Designing a minibinder for a Roseateles oxidase-domain protein

How can a small protein cover a surface that mixes oily side chains with histidines and positive charges? Nonpolar groups tend to benefit from burial, while polar groups need new partners when they lose contact with water. This site on a Roseateles protein containing a putative pyridoxamine 5'-phosphate oxidase domain poses both problems, across helices, strands and loops.

Target sequence: MARLPDAWIAHLQEGVTLRVGSCTPEGQPELHFAHGAWALPDGRLEVLVRSLQGAELLAAIRATGRVAVCAGRPSNYHVLHVKGIDAEVLPASAEQAPKLAHCFEAWLRQIEMFGADRRQVMAVLGELTPAQLSCVRFTPLAAWDQTPGPGAGQAIDLMP

Starting binder, 64 residues with three helices: MKELLEELAESGDEDADDLLYNLFDAAISEGIDPDDIKSVEELVELYKEYREIEKKEIVDHIFN

Predicted structure:
Amino acid sequence: MARLPDAWIAHLQEGVTLRVGSCTPEGQPELHFAHGAWALPDGRLEVLVRSLQGAELLAAIRATGRVAVCAGRPSNYHVLHVKGIDAEVLPASAEQAPKLAHCFEAWLRQIEMFGADRRQVMAVLGELTPAQLSCVRFTPLAAWDQTPGPGAGQAIDLMP
Amino acid sequence: MKELLEELAESGDEDADDLLYNLFDAAISEGIDPDDIKSVEELVELYKEYREIEKKEIVDHIFN
Repeated sequence: MARLPDAWIAHLQEGVTLRVGSCTPEGQPELHFAHGAWALPDGRLEVLVRSLQGAELLAAIRATGRVAVCAGRPSNYHVLHVKGIDAEVLPASAEQAPKLAHCFEAWLRQIEMFGADRRQVMAVLGELTPAQLSCVRFTPLAAWDQTPGPGAGQAIDLMP
Repeated sequence: MKELLEELAESGDEDADDLLYNLFDAAISEGIDPDDIKSVEELVELYKEYREIEKKEIVDHIFN
């Protein structure tokens, strides 16, 4: 089972802006931002997406099993890009709430460098709870370090 | 930033999540300074432009 190196798993947990993409079988791209990401013990990854606002993305993922995730950290511009297969869409569970909260809190700390106050951000987003979210679970197939600079696009060796 | 977030929250825009996340994603990927975006109208324009770029990249990435 291929899995991300521990340093890149930690990257997902330390505050990142997450974008998730897929395509329909007809080749139509679908995109939406996500609110939390983490690795399972078996090396699969999960990301949480708003069920209603991301419905077109989620339908594309269900139809093709294909997904791409880009995770960038605002403070240092480090960017992970992951291509996934065997993707499935599940309801998010209450058991995922602590992981969601951890990721979201870390992201809030990242954007405060731009003057983004927590209360104002929460006023924009409203509450994020598992009941409003779907879980996209997938197997990482390939990954790249897309941090801007001379090494951009460097492949990441997945762990066996 | 304070005024932009107040305006966005009051707008009731159904895409408000994506607009906000896109701002910080564009800072990373395109070098946009979030402080240069002063209004929800500018934020919407940034979102439209960036998403077209992303759509092309996603198609290439998923199918290649």

All structures and binding outcomes here come from computation, and none is measured. Each candidate is compared with the reference, meaning the best design so far, and its changes carry forward only if it scores higher.

What happens with M1N, which puts asparagine at the binder's N-terminus?

Result: The candidate scores far below the reference. Binder Met1 lies against target Phe114, Gly115 and Ala116, and with asparagine the calculation finds no reliable binding arrangement. A short polar amide probably cannot replace methionine's flexible, nonpolar cover over this patch.

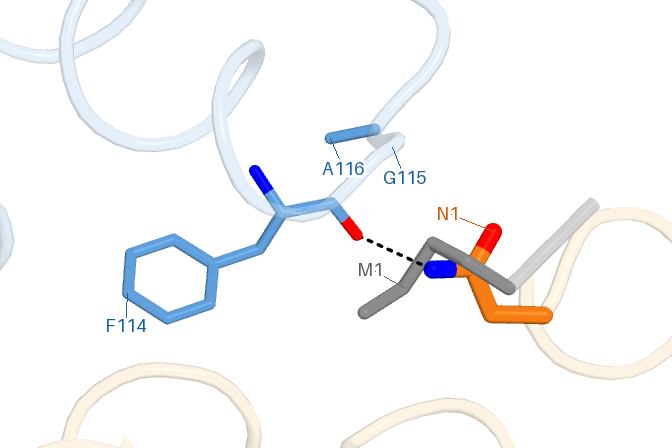
M1N beside target Phe114, Gly115 and Ala116, with the old side chain gray, the new one orange and target residues blue. Here and below, any dashes link polar atoms that lie close in one sampled model; only those that persist from model to model count as bonds in the text.

How do L20M and D25F in helix 2 fare alongside R51K in helix 3?

Result: The calculation disfavors the combination. Binder position 20 trades target Trp107 for Val121, binder Phe25 gives up the aspartate's salt bridge to target Arg19, and binder Lys51 only grazes target Leu31, where arginine rests. Any of these could contribute, and this candidate cannot separate them.

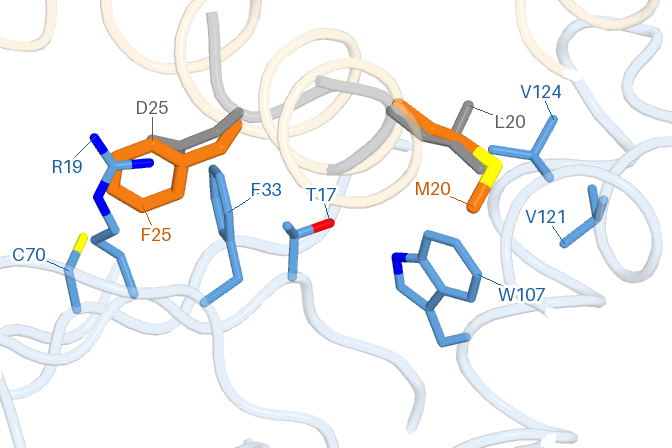
D25F and L20M among target Thr17, Arg19, Phe33, Trp107 and Val121.

What does I62D do near the end of helix 3?

Result: It scores above the reference and is carried forward. The isoleucine touches target Ser22, Cys23, Arg66 and Val67. Aspartate keeps the backbone hydrogen bond to target Arg66, adds one to Lys83, meets Ala68 and hydrogen-bonds to His81. Neighboring binder Phe63 also gains contact with target Ser22 and Arg66. The new polar pairing and adjusted packing plausibly outweigh the contacts lost.

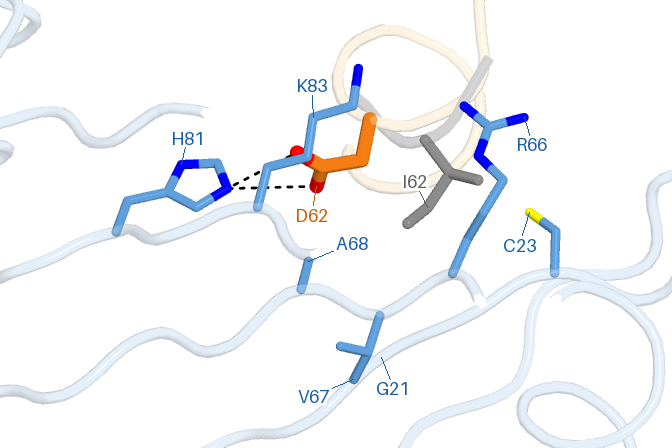
I62D with target Cys23, Arg66, Ala68, His81 and Lys83.

How does E54K, a charge reversal in helix 3, compare?

Result: The calculation favors it, so Lys54 joins the reference. Binder Glu54 forms a salt bridge with target Arg19, whereas lysine puts a like charge beside that arginine. The local contacts do not explain the gain. Elsewhere, binder Asp17 acquires a hydrogen bond to target His35, which may contribute.

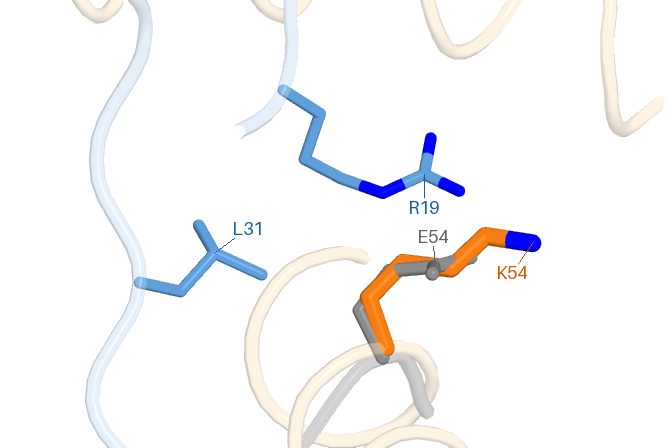
E54K beside target Arg19 and Leu31.

What follows from E14P, in the loop before helix 2?

Result: It scores about level with the reference, which keeps Glu14. Both glutamate and proline merely brush target Gln53, so there seems to be little interaction to gain or lose.

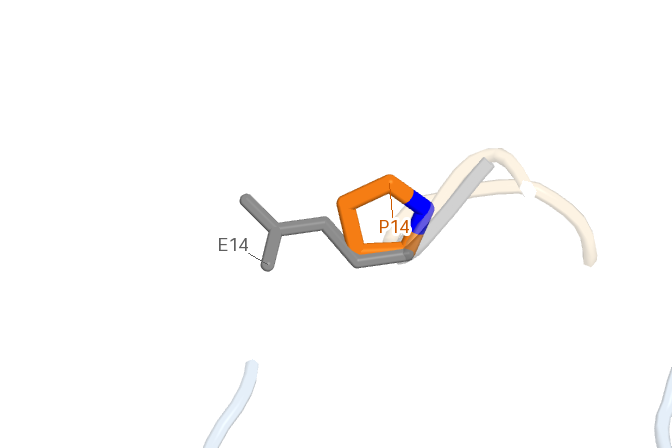
E14P, with no target residue near enough to draw.

What is the effect of I58N in helix 3?

Result: This change is strongly disfavored. Binder Ile58 sits against target Gly21, Pro29 and Leu31, and the variant cannot be placed with confidence. That largely nonpolar patch probably offers an amide little in return for shedding its water.

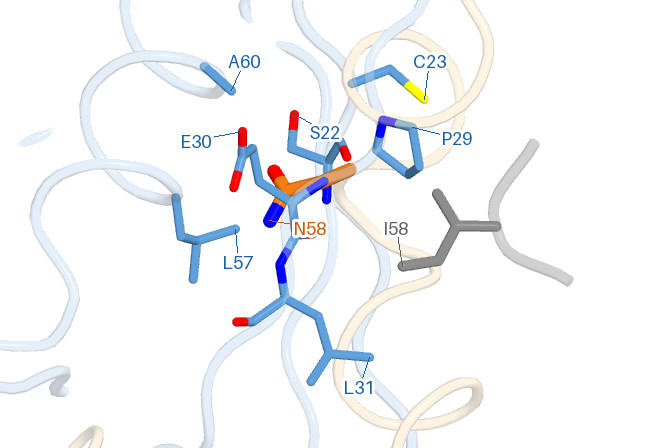
I58N overlaid on the reference pose, near target Ser22, Cys23, Pro29 and Leu31.

How does helix 1 respond to K2Y, L8Q and A9I together?

Result: The score falls far below the reference, and no dependable complex emerges. In the reference, the backbone of binder Lys2 hydrogen-bonds to target Gln120, Leu8 touches target Val124, and Ala9 fits against target Ala123 and Val124. Polarity at position 8 or bulk at 2 or 9 could disturb this fit, but none is tested alone.

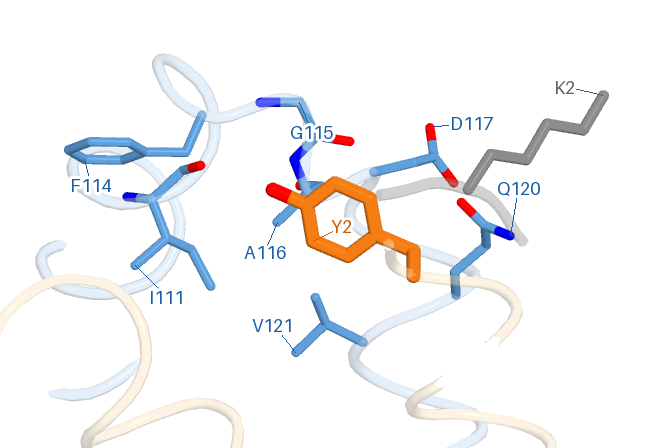
K2Y overlaid on the reference pose, near target Ala116, Asp117 and Gln120.

What if Y21F removes a hydroxyl from helix 2?

Result: The score is about unchanged, and Tyr21 stays. Phenylalanine loses the hydrogen bond to target His35 and the contact with Thr17, but its ring still meets Phe33, His35 and Trp107. Ring packing may matter more than the hydroxyl, although new contacts from binder Phe24 and His61 could be compensating.

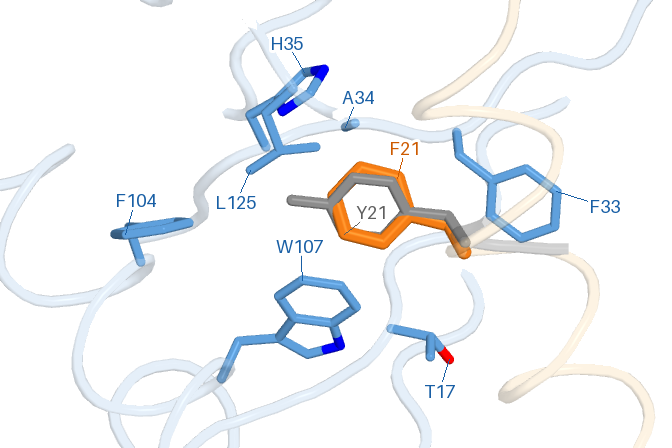
Y21F among target Thr17, Phe33, His35 and Trp107.

Where does D18M, also in helix 2, leave the design?

Result: It scores below the reference. Binder Asp18 hydrogen-bonds to target His32 and the backbone of Phe33. Methionine touches both residues but makes neither bond, suggesting that this spot calls for a good hydrogen-bond acceptor as well as a fit.

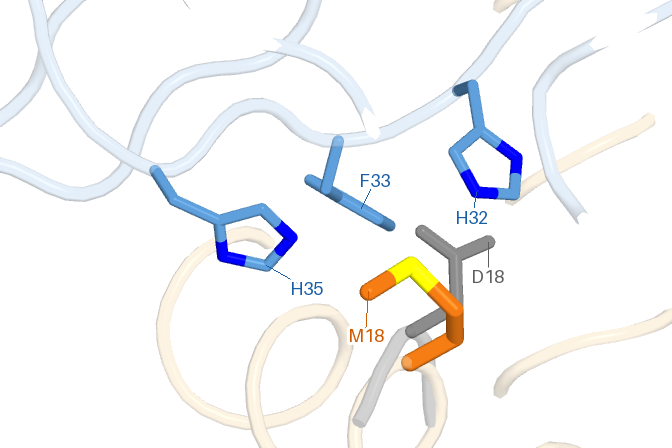
D18M beside target His32, Phe33 and His35.

What comes of combining L5A and L8I in helix 1 with D62P in helix 3?

Result: The calculation heavily disfavors the set and gives no trustworthy pose. Alanine shortens the binder side chain that reaches target Ala116 and Gln120, and isoleucine reshapes the one facing Val124. Proline removes the carboxylate available to target His81 and can distort a helix. The cost cannot be assigned to any single change.

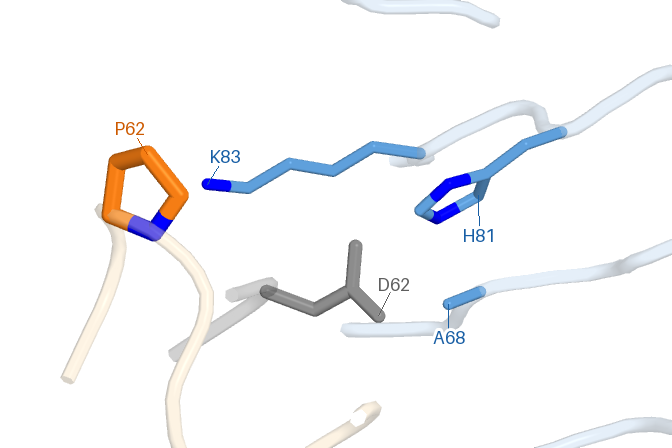
D62P overlaid on the reference pose, with target Ala68, His81 and Lys83.

What happens when D62I restores the starting residue at that position?

Result: The candidate scores below the reference, so Asp62 remains. Isoleucine recovers contact with target Ser22 and Cys23 but gives up the aspartate's hydrogen bonds to His81 and Lys83. The comparison now agrees in both directions, which supports a preference for a polar partner here.

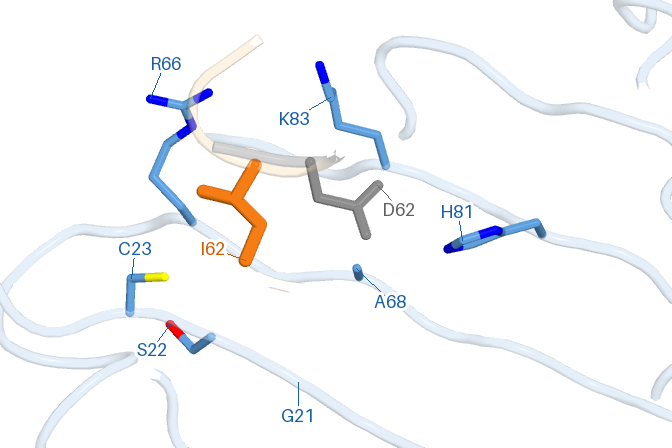
D62I with target Ser22, Cys23, Arg66, His81 and Lys83.

How do the loop changes D35N and S39T fare with V59K in helix 3?

Result: Together they score above the reference, and all three are kept. Binder Asp35 hardly reaches target Phe114, whereas Asn35 hydrogen-bonds to its backbone, perhaps because an amide can donate a hydrogen bond. Binder position 39 has no lasting target contact in either form, and Lys59 rests on target Pro29 as valine does. Binder Phe24 and Phe63 also gain packing. The new bond is a plausible contributor, but its effect is not isolated.

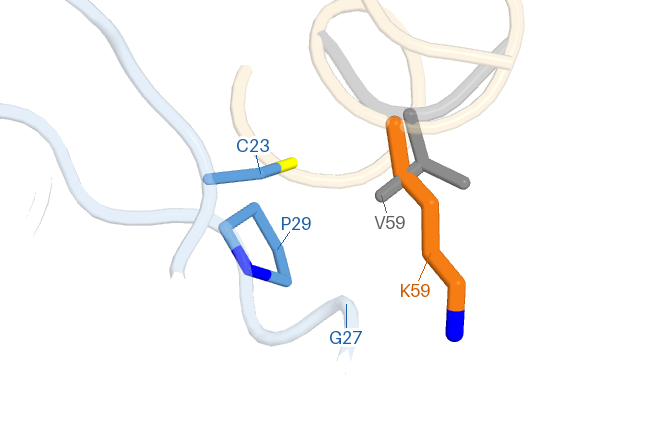
V59K beside target Cys23, Gly27 and Pro29.

What do M1E, K2H and A9V do at the binder's N-terminal end?

Result: They score far below the reference. Binder Glu1 only skims target Gly115, where methionine covers both Gly115 and Ala116. Binder His2 retains the backbone bond to target Gln120, and Val9 still meets target Ala123 and Val124. Farther away, binder Asp18 loses its bond to the target Phe33 backbone. Given M1N, losing methionine is a likely cause, though the other changes may share in it.

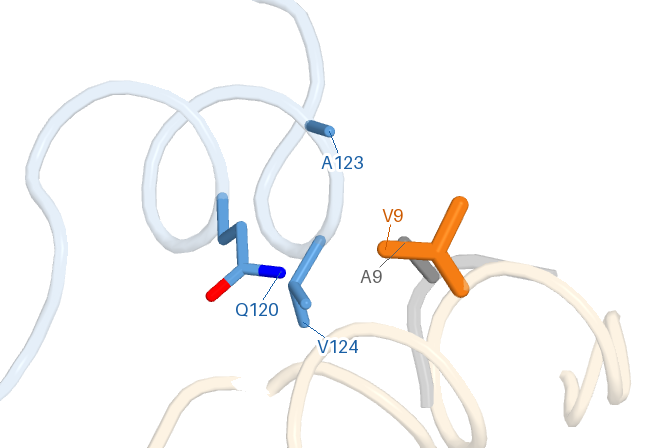
A9V beside target Gln120, Ala123 and Val124.

What if F63H exchanges one ring for another near the binder's C-terminus?

Result: The calculation strongly disfavors it. Binder Phe63 lies across target Gly21, Ser22, Cys23, Arg66, Val67 and Ala68, and with histidine the binder has no convincing placement. The smaller, more polar ring probably fills this space less well and costs more to bury.

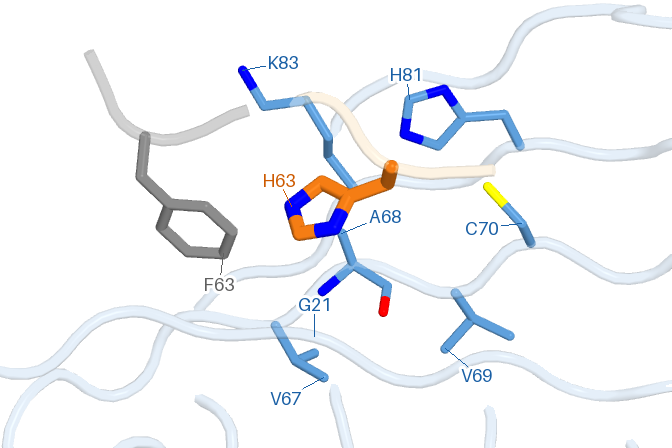
F63H overlaid on the reference pose, near target Gly21, Val67, Ala68, His81 and Lys83.

How does histidine compare in the loop before helix 2, as E14H?

Result: The calculation has no clear preference, and Glu14 stays. Binder His14 makes a backbone hydrogen bond to target Gln53, which glutamate scarcely contacts. An added bond at the rim need not help, possibly because water serves about as well.

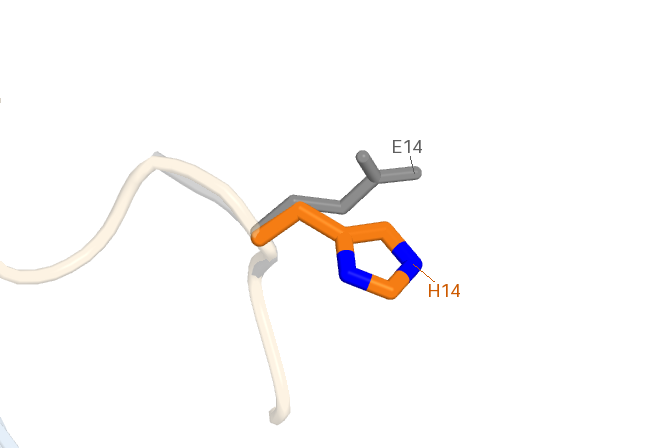
E14H, with no target residue within drawing range.

What does K59A do in helix 3?

Result: The change is disfavored. Alanine still touches target Pro29, but neighboring binder Ile58 loses its contact with that proline. Lysine's longer chain may help seat this stretch of helix. This compares lysine with alanine, so it does not establish that V59K causes the earlier gain.

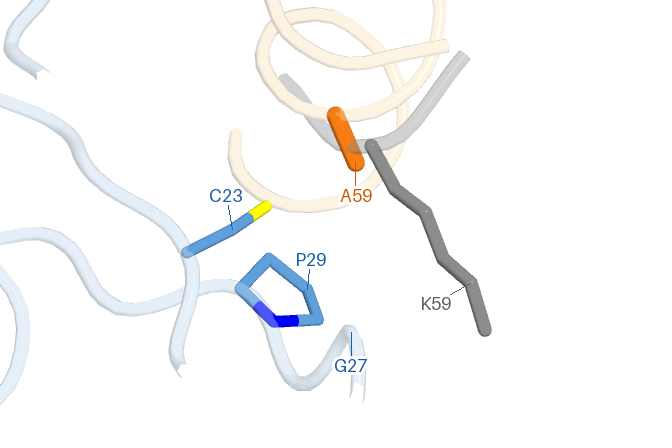
K59A beside target Cys23, Gly27 and Pro29.

How does R51F fare, earlier in the same helix?

Result: It scores far below the reference. Binder Arg51 both leans on target Leu31 and hydrogen-bonds to its backbone. Phenylalanine keeps the packing, but its side chain has no donor for that bond. The missing bond is a plausible cause, although the lost charge and stiffer shape could also count.

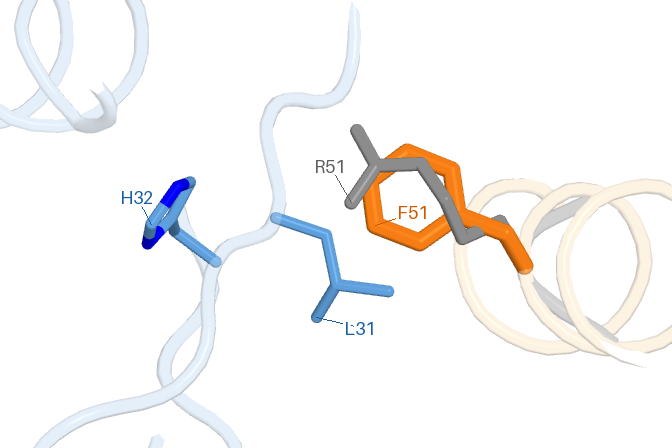
R51F beside target Leu31 and His32.

What happens when F63L puts an aliphatic side chain in the C-terminal loop?

Result: The candidate is heavily disfavored. Where phenylalanine spans two target strands, leucine makes only glancing contact with target Arg66. The binder also moves on the target: its Lys2 loses the backbone bond to target Gln120, and its Asp18 loses packing with target His32 and the bond to Phe33. Taken with F63H, this suggests that neither a ring nor nonpolar character suffices alone, and that a broad nonpolar ring helps hold the binder in place.

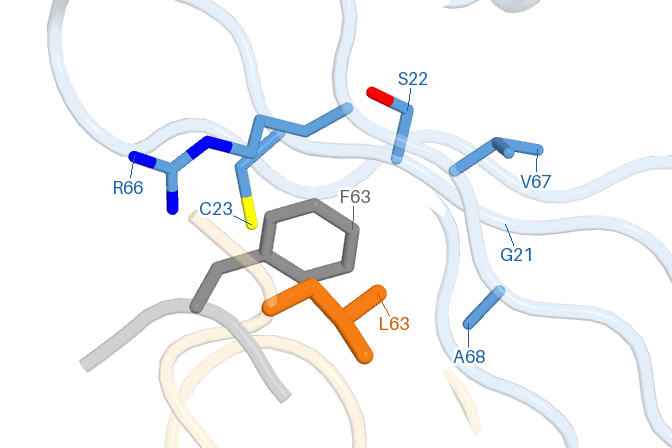
F63L among target Gly21, Ser22, Cys23, Arg66, Val67 and Ala68.

Where do Y21M and F24Y in helix 2 lead when joined with R51F?

Result: The set scores far below the reference, and the calculation cannot settle on a complex. Methionine removes the binder ring that meets target Phe33, His35 and Trp107, while tyrosine adds a hydroxyl to the ring facing nonpolar target Pro74, Ile111 and Phe114. Since R51F is strongly disfavored on its own, this candidate says little about the other two changes.

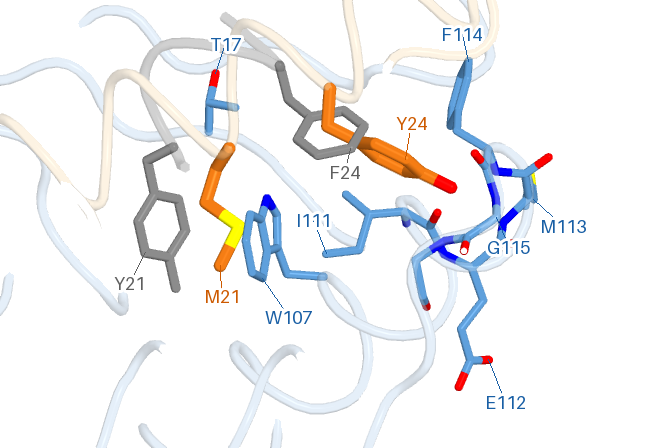
Y21M and F24Y overlaid on the reference pose, near target Thr17, Trp107, Ile111 and Phe114.

The best design overall carries D35N, S39T, E54K, V59K and I62D. It scores far above the starting binder, and its interface is predicted with confidence.

Final binder sequence: MKELLEELAESGDEDADDLLYNLFDAAISEGIDPNDIKTVEELVELYKEYREIKKKEIKDHDFN

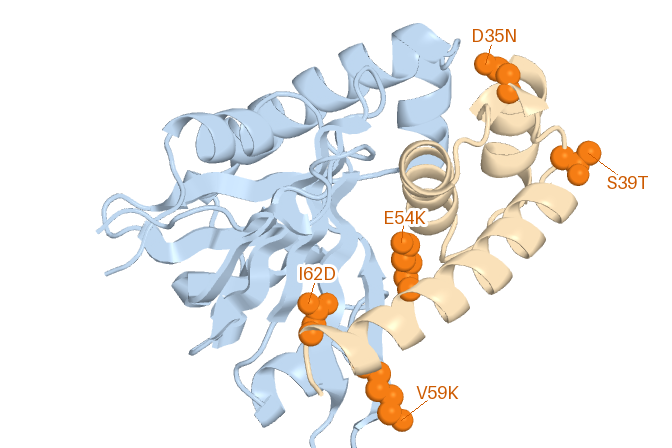
The final complex, with the target pale blue, the binder pale orange and the side chains that differ from the start as orange spheres.

What, then, does this target want from a binder? The predictions favor nonpolar anchors near both ends of the chain: methionine at binder position 1 over target Gly115 and Ala116, isoleucine at 58 against target Pro29 and Leu31, and phenylalanine at 63 across the target strands bearing Cys23 and Ala68. Binder Leu5, Leu8, Ala9, Leu20, Phe24 and Ile28 extend the modelled packing, though none is tested alone. At position 21, tyrosine and phenylalanine serve about equally.

The predictions also favor specific polar partners: aspartate at binder position 18 for target His32 and the Phe33 backbone, arginine at 51 for the target Leu31 backbone, and aspartate at 62 for target His81 and Lys83. Lysine is preferred to glutamate at 54, for reasons the contacts leave open, and to alanine at 59. Asparagine at 35 is supported only as part of a group, while position 14 tolerates both replacements tried. By these calculations, the changes to avoid are polar side chains at the anchors, leucine in place of the ring at 63, and nonpolar replacements at 18, 51 or 62 that keep contact but give up hydrogen bonds.